Side-chain swaps in a nanobody against a Myb-like protein

The nanobody covered a mostly helical face of a Myb-like domain-containing protein from Asteroideae. This surface comprised a hydrophobic patch bordered by acidic side chains, a more polar helix on one side, and a loop bearing leucine, proline and tyrosine on the other.

Target sequence: MASSSNWTWEQNKAFENSLVAYNNDPDRFQKIAKLLGKTVEDVKLHYQNLVDDVKAIEEGKVPLPNYKGGDAQECNKKK

Starting nanobody sequence: EVQLVESGGGVVQPGGSLRLSCAASGFTLGALIAYWYRQAAGIERELIAAITFRGKTYYVDSVKGRFTISRDNSENTMYLQMNSLRAEDTGLYYCARQEPGSHLQDRNALHIWGQGTLVTVSS

Here is the predicted structure of the unmutated complex.
């Protein structure tokens, strides 16, 4: 699935920081778009995709990750 | 560099309380979903609580009503208030987060992990 191929790790980090920092700002999507060099429509779509993911989990349609934690090798992945 | 650091573990008597902290650096903790896991000796690591960026909380049945997850975005920190502690709650407690940009529905998504904080409930 090729969705989000235009969003780098650094751009996602900055997007997520900005969602929290501008939580109650009525112009937040315009501000985020300007900060990241994205269109307002791209930012709104990215946000909607995040909201849809979270809603699916909150509504119980997708289970929370239940990692098997007894073997440290899988839990020791860095980066 | 991204990092999670747990603190607040210790030794308590049964029925006691502890408050764990999970401080994040290098990314915004409150933007996706944050998790608490625990691991007792000889047992696989288990998810015990989660909080979404929208503030919805989840608990496994064994801790429901006794543990409360919360988050302070201004401090980039989440907490686990543990009340009515029992001997079976003894273990290493980890906080975890998916990396920025993760697809939250991907069950194989990588998680950022802390080193853990030890909770011992003396018998």
């Amino acid at each position: 699935m090729a969705s989000s191929s235009n969003w780098t790790w650094e751009q996602n980090k900055a997007f997520e920081n900005s969602l929290v920092a501008y939580n109650n700002d009525p112009d937040r999507f315009q501000k985020i778009a300007k900060l990241l060099g994205k269109t307002v429509e791209d930012v709104k779509l990215h946000y909607q995709n995040l909201v849809d993911d979270v809603k699916a989990i909150e509504e119980g349609k997708v289970p929370l990750p239940n990692y098997k934690g007894g073997d440290a090798q899988e839990c020791n992945k860095k980066k | 560099e991204v990092q999670l650091v747990e603190s607040g573990g210790g030794v308590v008597q049964p029925g006691g309380s502890l408050r764990l902290s999970c401080a994040a650096s290098g990314f915004t903790l409150g933007a996706l979903i944050a998790y608490w896991y625990r691991q007792a000796a000889g047992i696989e690591r288990e998810l015990i609580a989660a909080i979404t960026f929208r503030g919805k909380t989840y608990y496994v049945d064994s801790v429901k009503g006794r543990f409360t997850i919360s988050r302070d975005n201004s401090e980039n920190t989440m907490y686990l208030q543990m009340n009515s502690l029992r001997a079976e709650d003894t273990g290493l407690y980890y906080c975890a987060r998916q990396e920025p940009g993760s697809h939250l529905q991907d069950r194989n998504a990588l998680h950022i992990w802390g080193q853990g904080t030890l909770v011992t409930v003396s018998s």

All structures and changes in binding were predicted by computation, and none was checked by measurement. Numbering runs sequentially along each chain and follows no antibody scheme. Every swap was in the binder, and each variant was compared with its parent sequence, the best design up to that point.

The first variant combined F53V in CDR2 with N108S in CDR3. Binder F53 had rested on target L50 and V54, while N108 only grazed target Y67. The pair was predicted to be severely damaging. No reliable binding pose emerged. Shrinking the ring on the hydrophobic patch seemed the likelier cause, although the swaps were not tested separately.

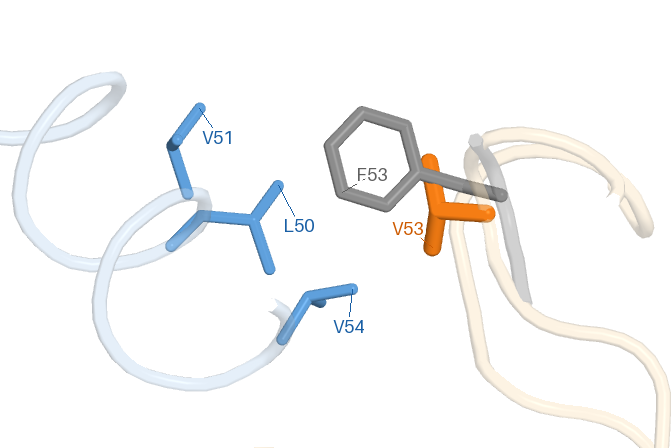
F53V laid onto the parent pose near target L50, V51 and V54, with the old side chain gray, the new one orange and target residues blue. Throughout, dashed lines are the polar contacts of just the one model drawn; the description keeps to bonds found in a majority of the models.

Y58A in CDR2 was paired with E99Q in CDR3. The tyrosine had lain against target L64 and hydrogen-bonded to the backbone of target E58, and the glutamate had bonded to target W9. This too was predicted to be highly damaging. The binder could not be placed with confidence, perhaps because two separate anchors were weakened at once.

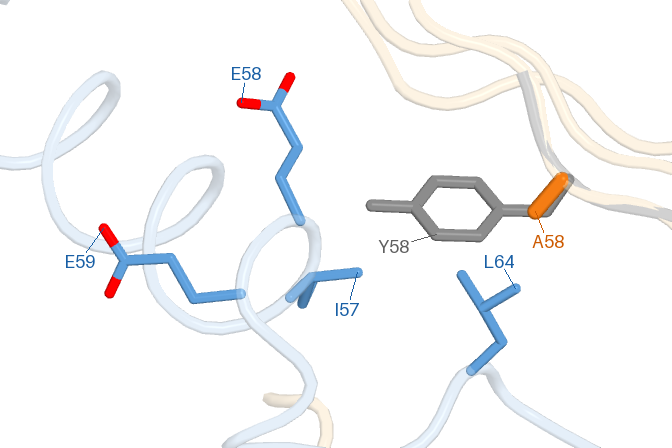
Y58A overlaid on the parent pose, with target I57, E58, E59 and L64.

P100N and Q105Y both altered CDR3. Binder P100 had nestled against target W9, N12 and K13, and Q105 had touched target V62 and hydrogen-bonded to target D53. The predicted effect was severely damaging, with no dependable pose. Losing proline's rigidity or crowding the aspartate with a ring could have been responsible.

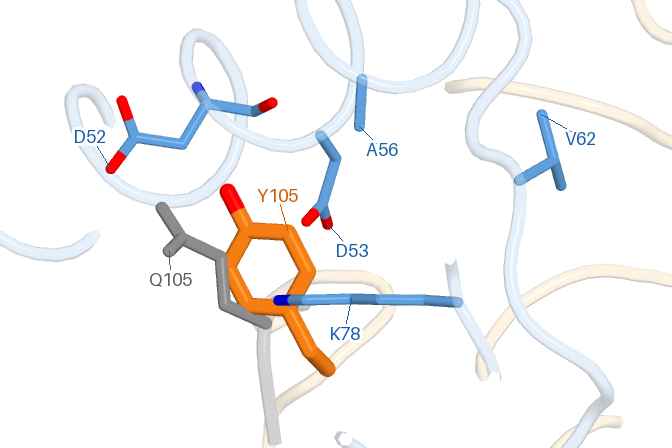
Q105Y beside target D52, D53, A56 and V62.

A31P changed a CDR1 residue touching target E16, while T52I changed a CDR2 residue that met target V54 and hydrogen-bonded to target E58. Together they were predicted to be damaging. Proline kept the alanine's contact, but isoleucine, lacking a hydroxyl, retained only target V54. The pose shifted, and binder T28 left target N17 and V20. The missing hydrogen bond or a stiffer CDR1 may have driven that movement.

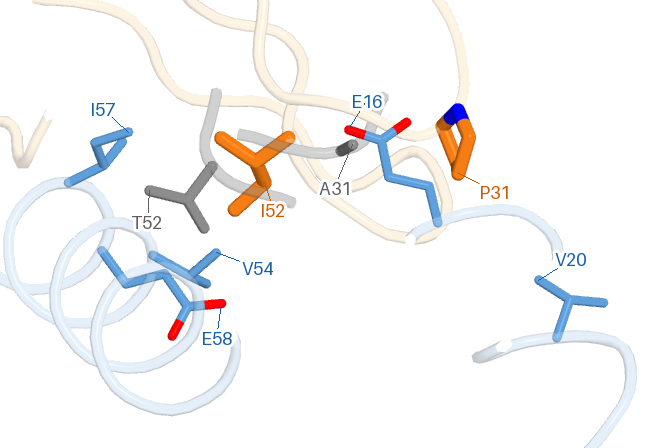
T52I and A31P with target E16, V20, V54, I57 and E58.

T52H and Q105R replaced the binder's hydrogen-bond partners for target E58 and D53, respectively. The combination was predicted to be tolerated, and the parent sequence was retained. Histidine preserved the bond to target E58, and arginine formed a salt bridge with target D53. Binder R54, however, lost its salt bridge to target E58, so gains and losses may have cancelled.

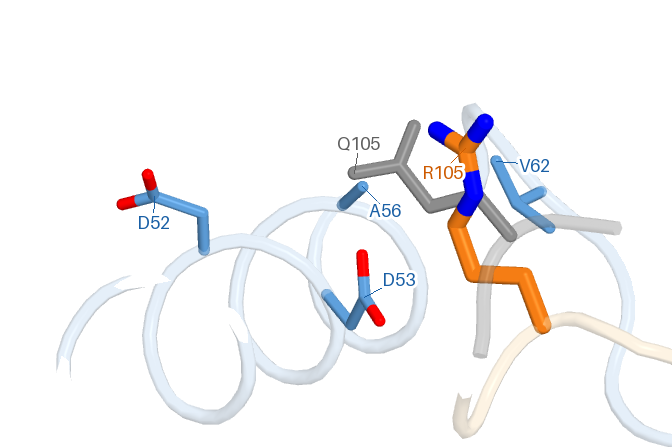
Q105R near target D52, D53, A56 and V62.

Y35W altered a CDR1 ring lying on target P65, and P100L replaced the proline beside target W9, N12 and K13. The result was predicted to be strongly damaging. No trustworthy pose was found, which suggested that at least one site needed a particular shape more than extra hydrophobic bulk.

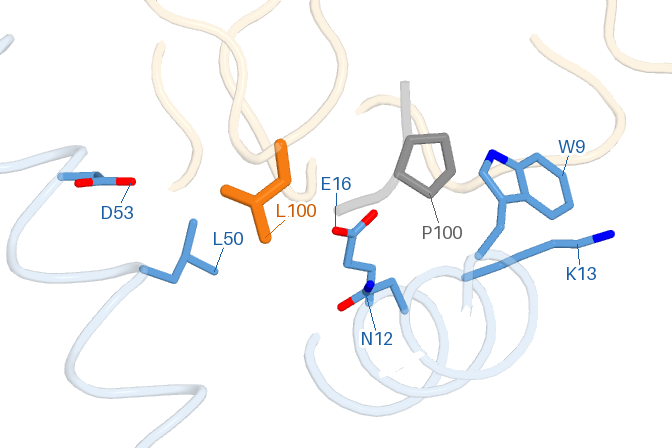
P100L laid onto the parent pose near target W9, N12, K13 and E16.

Y58G removed the binder ring on target L64. It came with L104F in CDR3, where leucine had contacted target L50, D53 and V54 and made a backbone hydrogen bond to the aspartate. These swaps were predicted to be severely damaging and gave no convincing pose. Glycine may have left a gap, and phenylalanine may have overfilled the leucine's site.

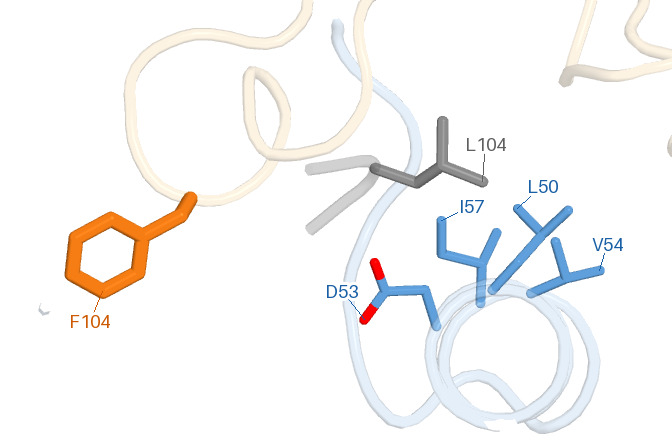
L104F overlaid on the parent pose, with target L50, D53, V54 and I57.

R54F in CDR2 accompanied H111Y in CDR3. The arginine had touched target V54 and formed a salt bridge with target E58, but sat near the like charge of target K55. The histidine had leaned on target Y67. Predicted to be advantageous, this variant became the parent sequence. Binder F54 covered target V51, V54 and K55, and Y111 met target P65 and Y67. Broader hydrophobic contact and relief of repulsion plausibly outweighed the lost salt bridge, though either swap could have contributed.

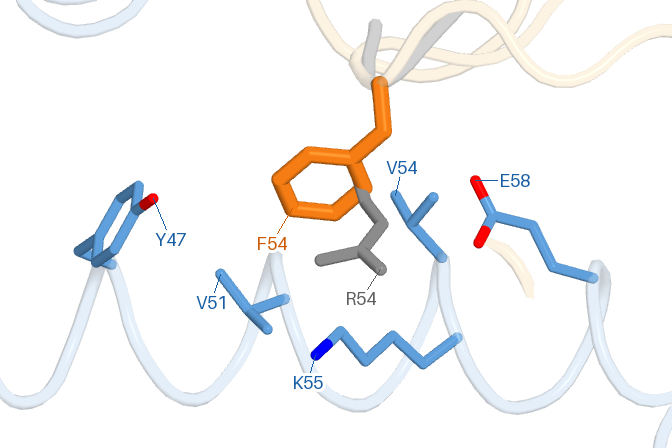
R54F among target Y47, V51, V54, K55 and E58.

P100G and Y111K replaced the proline against target W9, N12 and K13 and the new tyrosine on target P65 and Y67. The pair was predicted to be highly damaging. No pose could be assigned reliably, possibly because two rigid packing surfaces had given way to flexible residues.

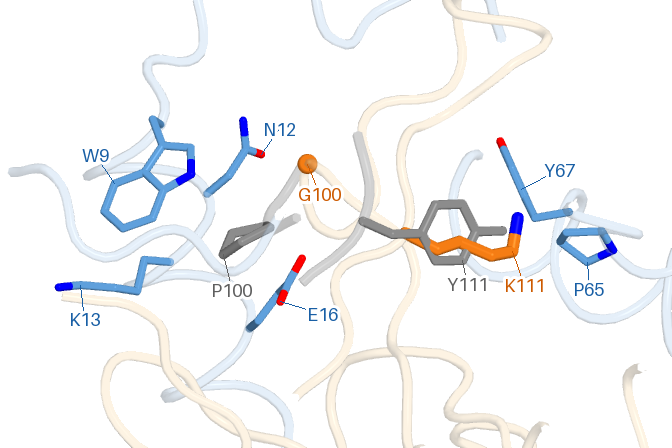
Y111K and P100G laid onto the parent pose, with target W9, N12, K13, P65 and Y67.

K56R was a single swap at a CDR2 lysine touching target E58. It was predicted to be damaging. Arginine kept that contact, while binder F54 lost its contact with target K55. The larger charged group may have disturbed the nearby ring, but the contacts offered little explanation.

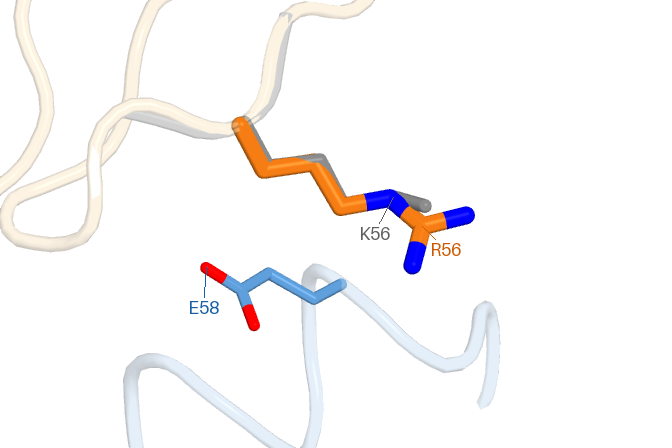
K56R beside target E58.

G101S and R107M both lay in CDR3. The glycine's backbone had hydrogen-bonded to target E16, whereas the arginine had no consistent target partner. The variant was predicted to be tolerated and was not carried forward. Binder S101 only brushed target N12 and E16, and M107 remained unengaged. A new hydrogen bond from binder S102 to target N12 may have offset the lost one.

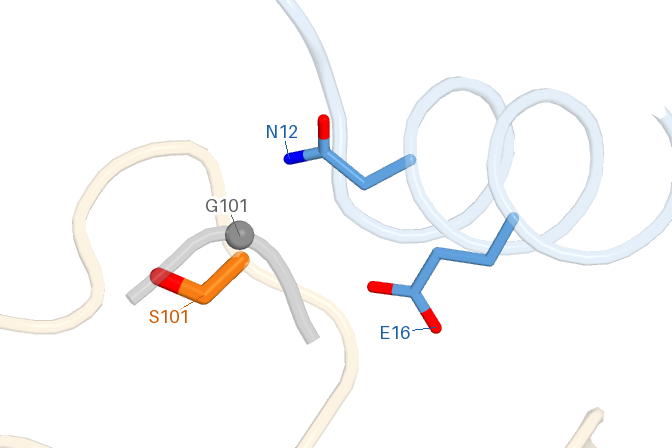
G101S near target N12 and E16.

Also in CDR3, H103R replaced a histidine hydrogen-bonded to target S4, and L110Y replaced a leucine with no lasting target contact. The pair was predicted to be advantageous, and both swaps entered the parent sequence. Binder R103 lay against target N49 and formed a salt bridge with target D53, while Y110 just reached target C75. The backbone of binder G26 also bonded to target K13. Charge pairing was the most plausible benefit, although it was not isolated.

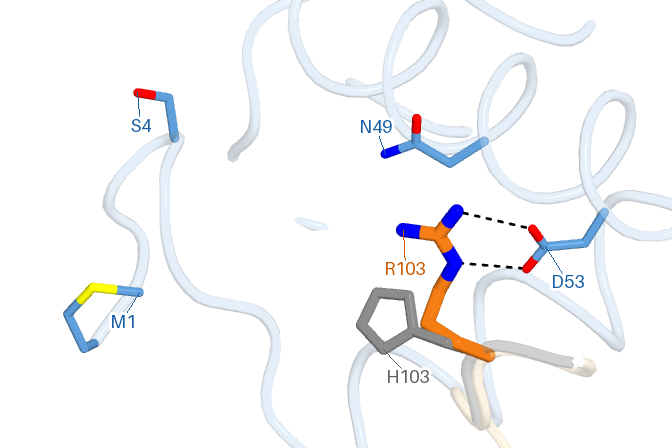
H103R with target M1, S4, N49 and D53.

F54L alone replaced the binder ring that now spanned target V51, V54, K55 and E58. The swap was predicted to be damaging. Leucine no longer reached target V51, and binder Y37 in the framework lost its hydrogen bond to the backbone of target P65. Hydrophobic character apparently was not enough here without the ring's reach.

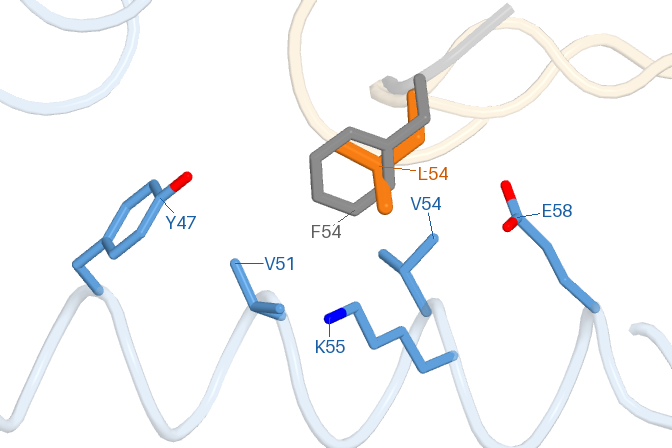
F54L among target Y47, V51, V54, K55 and E58.

In CDR1, L32F changed a leucine touching target E16 and L50, and Y35L changed the tyrosine on target P65. Their predicted effect was severely damaging, leaving no credible pose. Crowding at the first site or loss of ring-on-proline packing at the second could have explained it.

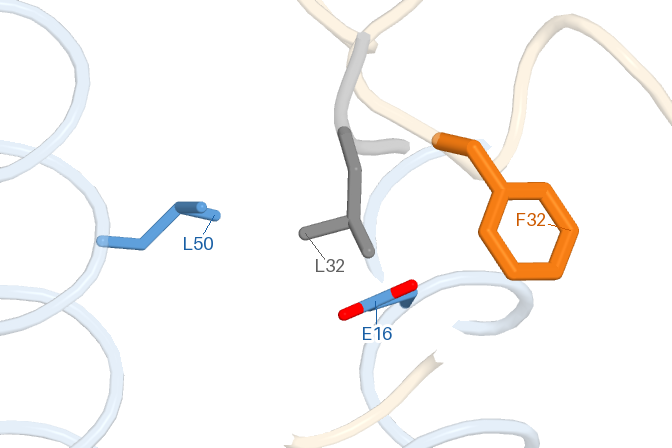
L32F near target E16 and L50.

F27I replaced a CDR1 phenylalanine that only skimmed target K13. It was predicted to be advantageous and joined the parent sequence. Isoleucine itself made only light contact with target K13 and N17. However, binder G26 moved its backbone hydrogen bond from target K13 to N17, and binder I33 traded target I57 for L64 and P65. The benefit was therefore probably indirect, arising as CDR1 resettled.

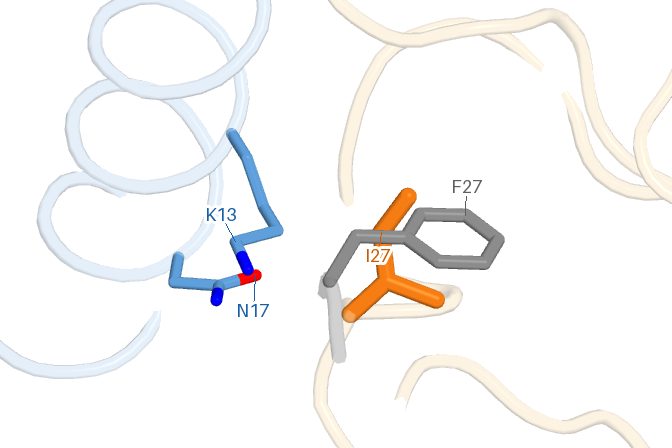
F27I beside target K13 and N17.

R103F and Y111V replaced the arginine paired with target D53 and the tyrosine resting on target Y67. This variant was predicted to be strongly damaging. Binder F103 touched target H46, N49, L50 and D53, but V111 made no stable contact and the pose shifted. The added packing apparently could not make up for losing both the salt bridge and the aromatic contact.

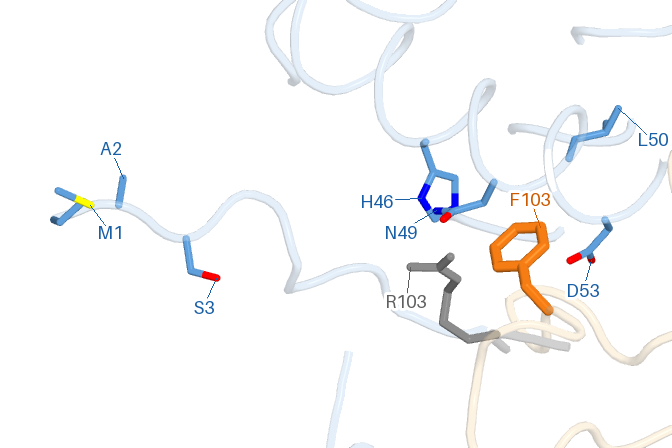
R103F with target H46, N49, L50 and D53.

F54R restored arginine in place of the ring on target V51, V54, K55 and E58, while Q105R replaced the glutamine bonded to target D53. The combination was predicted to be damaging. Binder R54 and R105 formed salt bridges with target E58 and D53, respectively, but R54 missed target V51 and again approached target K55. Since Q105R had been tolerated in another pairing, losing the ring seemed the likelier cause.

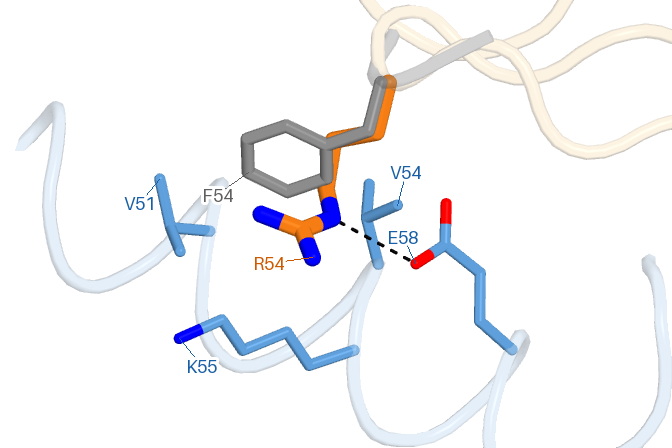
F54R near target V51, V54, K55 and E58.

The best design overall carried F27I, R54F, H103R, L110Y and H111Y. Together these were predicted to be strongly advantageous over the start, with a confidently modelled interface.

Final nanobody sequence: EVQLVESGGGVVQPGGSLRLSCAASGITLGALIAYWYRQAAGIERELIAAITFFGKTYYVDSVKGRFTISRDNSENTMYLQMNSLRAEDTGLYYCARQEPGSRLQDRNAYYIWGQGTLVTVSS

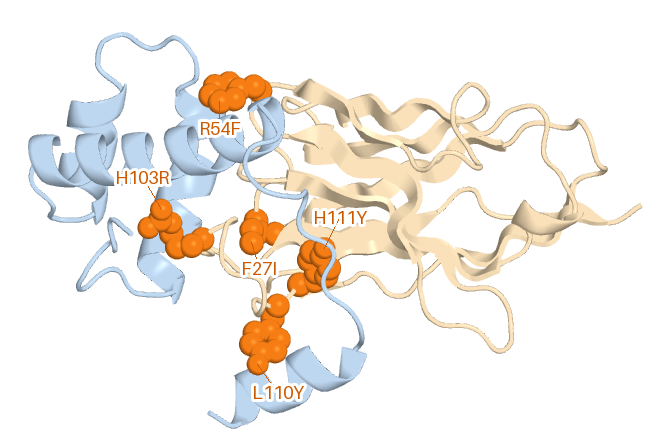
The whole final complex, with the target pale blue, the binder pale orange and side chains differing from the start as orange spheres.

The predictions favored a binder that covered the hydrophobic patch at target L50, V51 and V54 with F53, F54 and L104. The case for a ring was clearest at binder position 54, while position 27 favored isoleucine over phenylalanine. The acidic border suited polar or positive partners, with binder R97 at target E16, R103 and Q105 at target D53, and T52 at target E58. The target loop from L64 to Y67 suited the binder's tyrosines at 35, 58 and 111.

The predictions disfavored leucine at binder position 54 and arginine at 56, and probably also arginine at 54, next to target K55. Every variant that removed binder P100, F53, L32, L104 or one of those tyrosines fared much worse. Those swaps all came in pairs, so individual blame remained uncertain, but the predictions favored keeping these closely fitted side chains.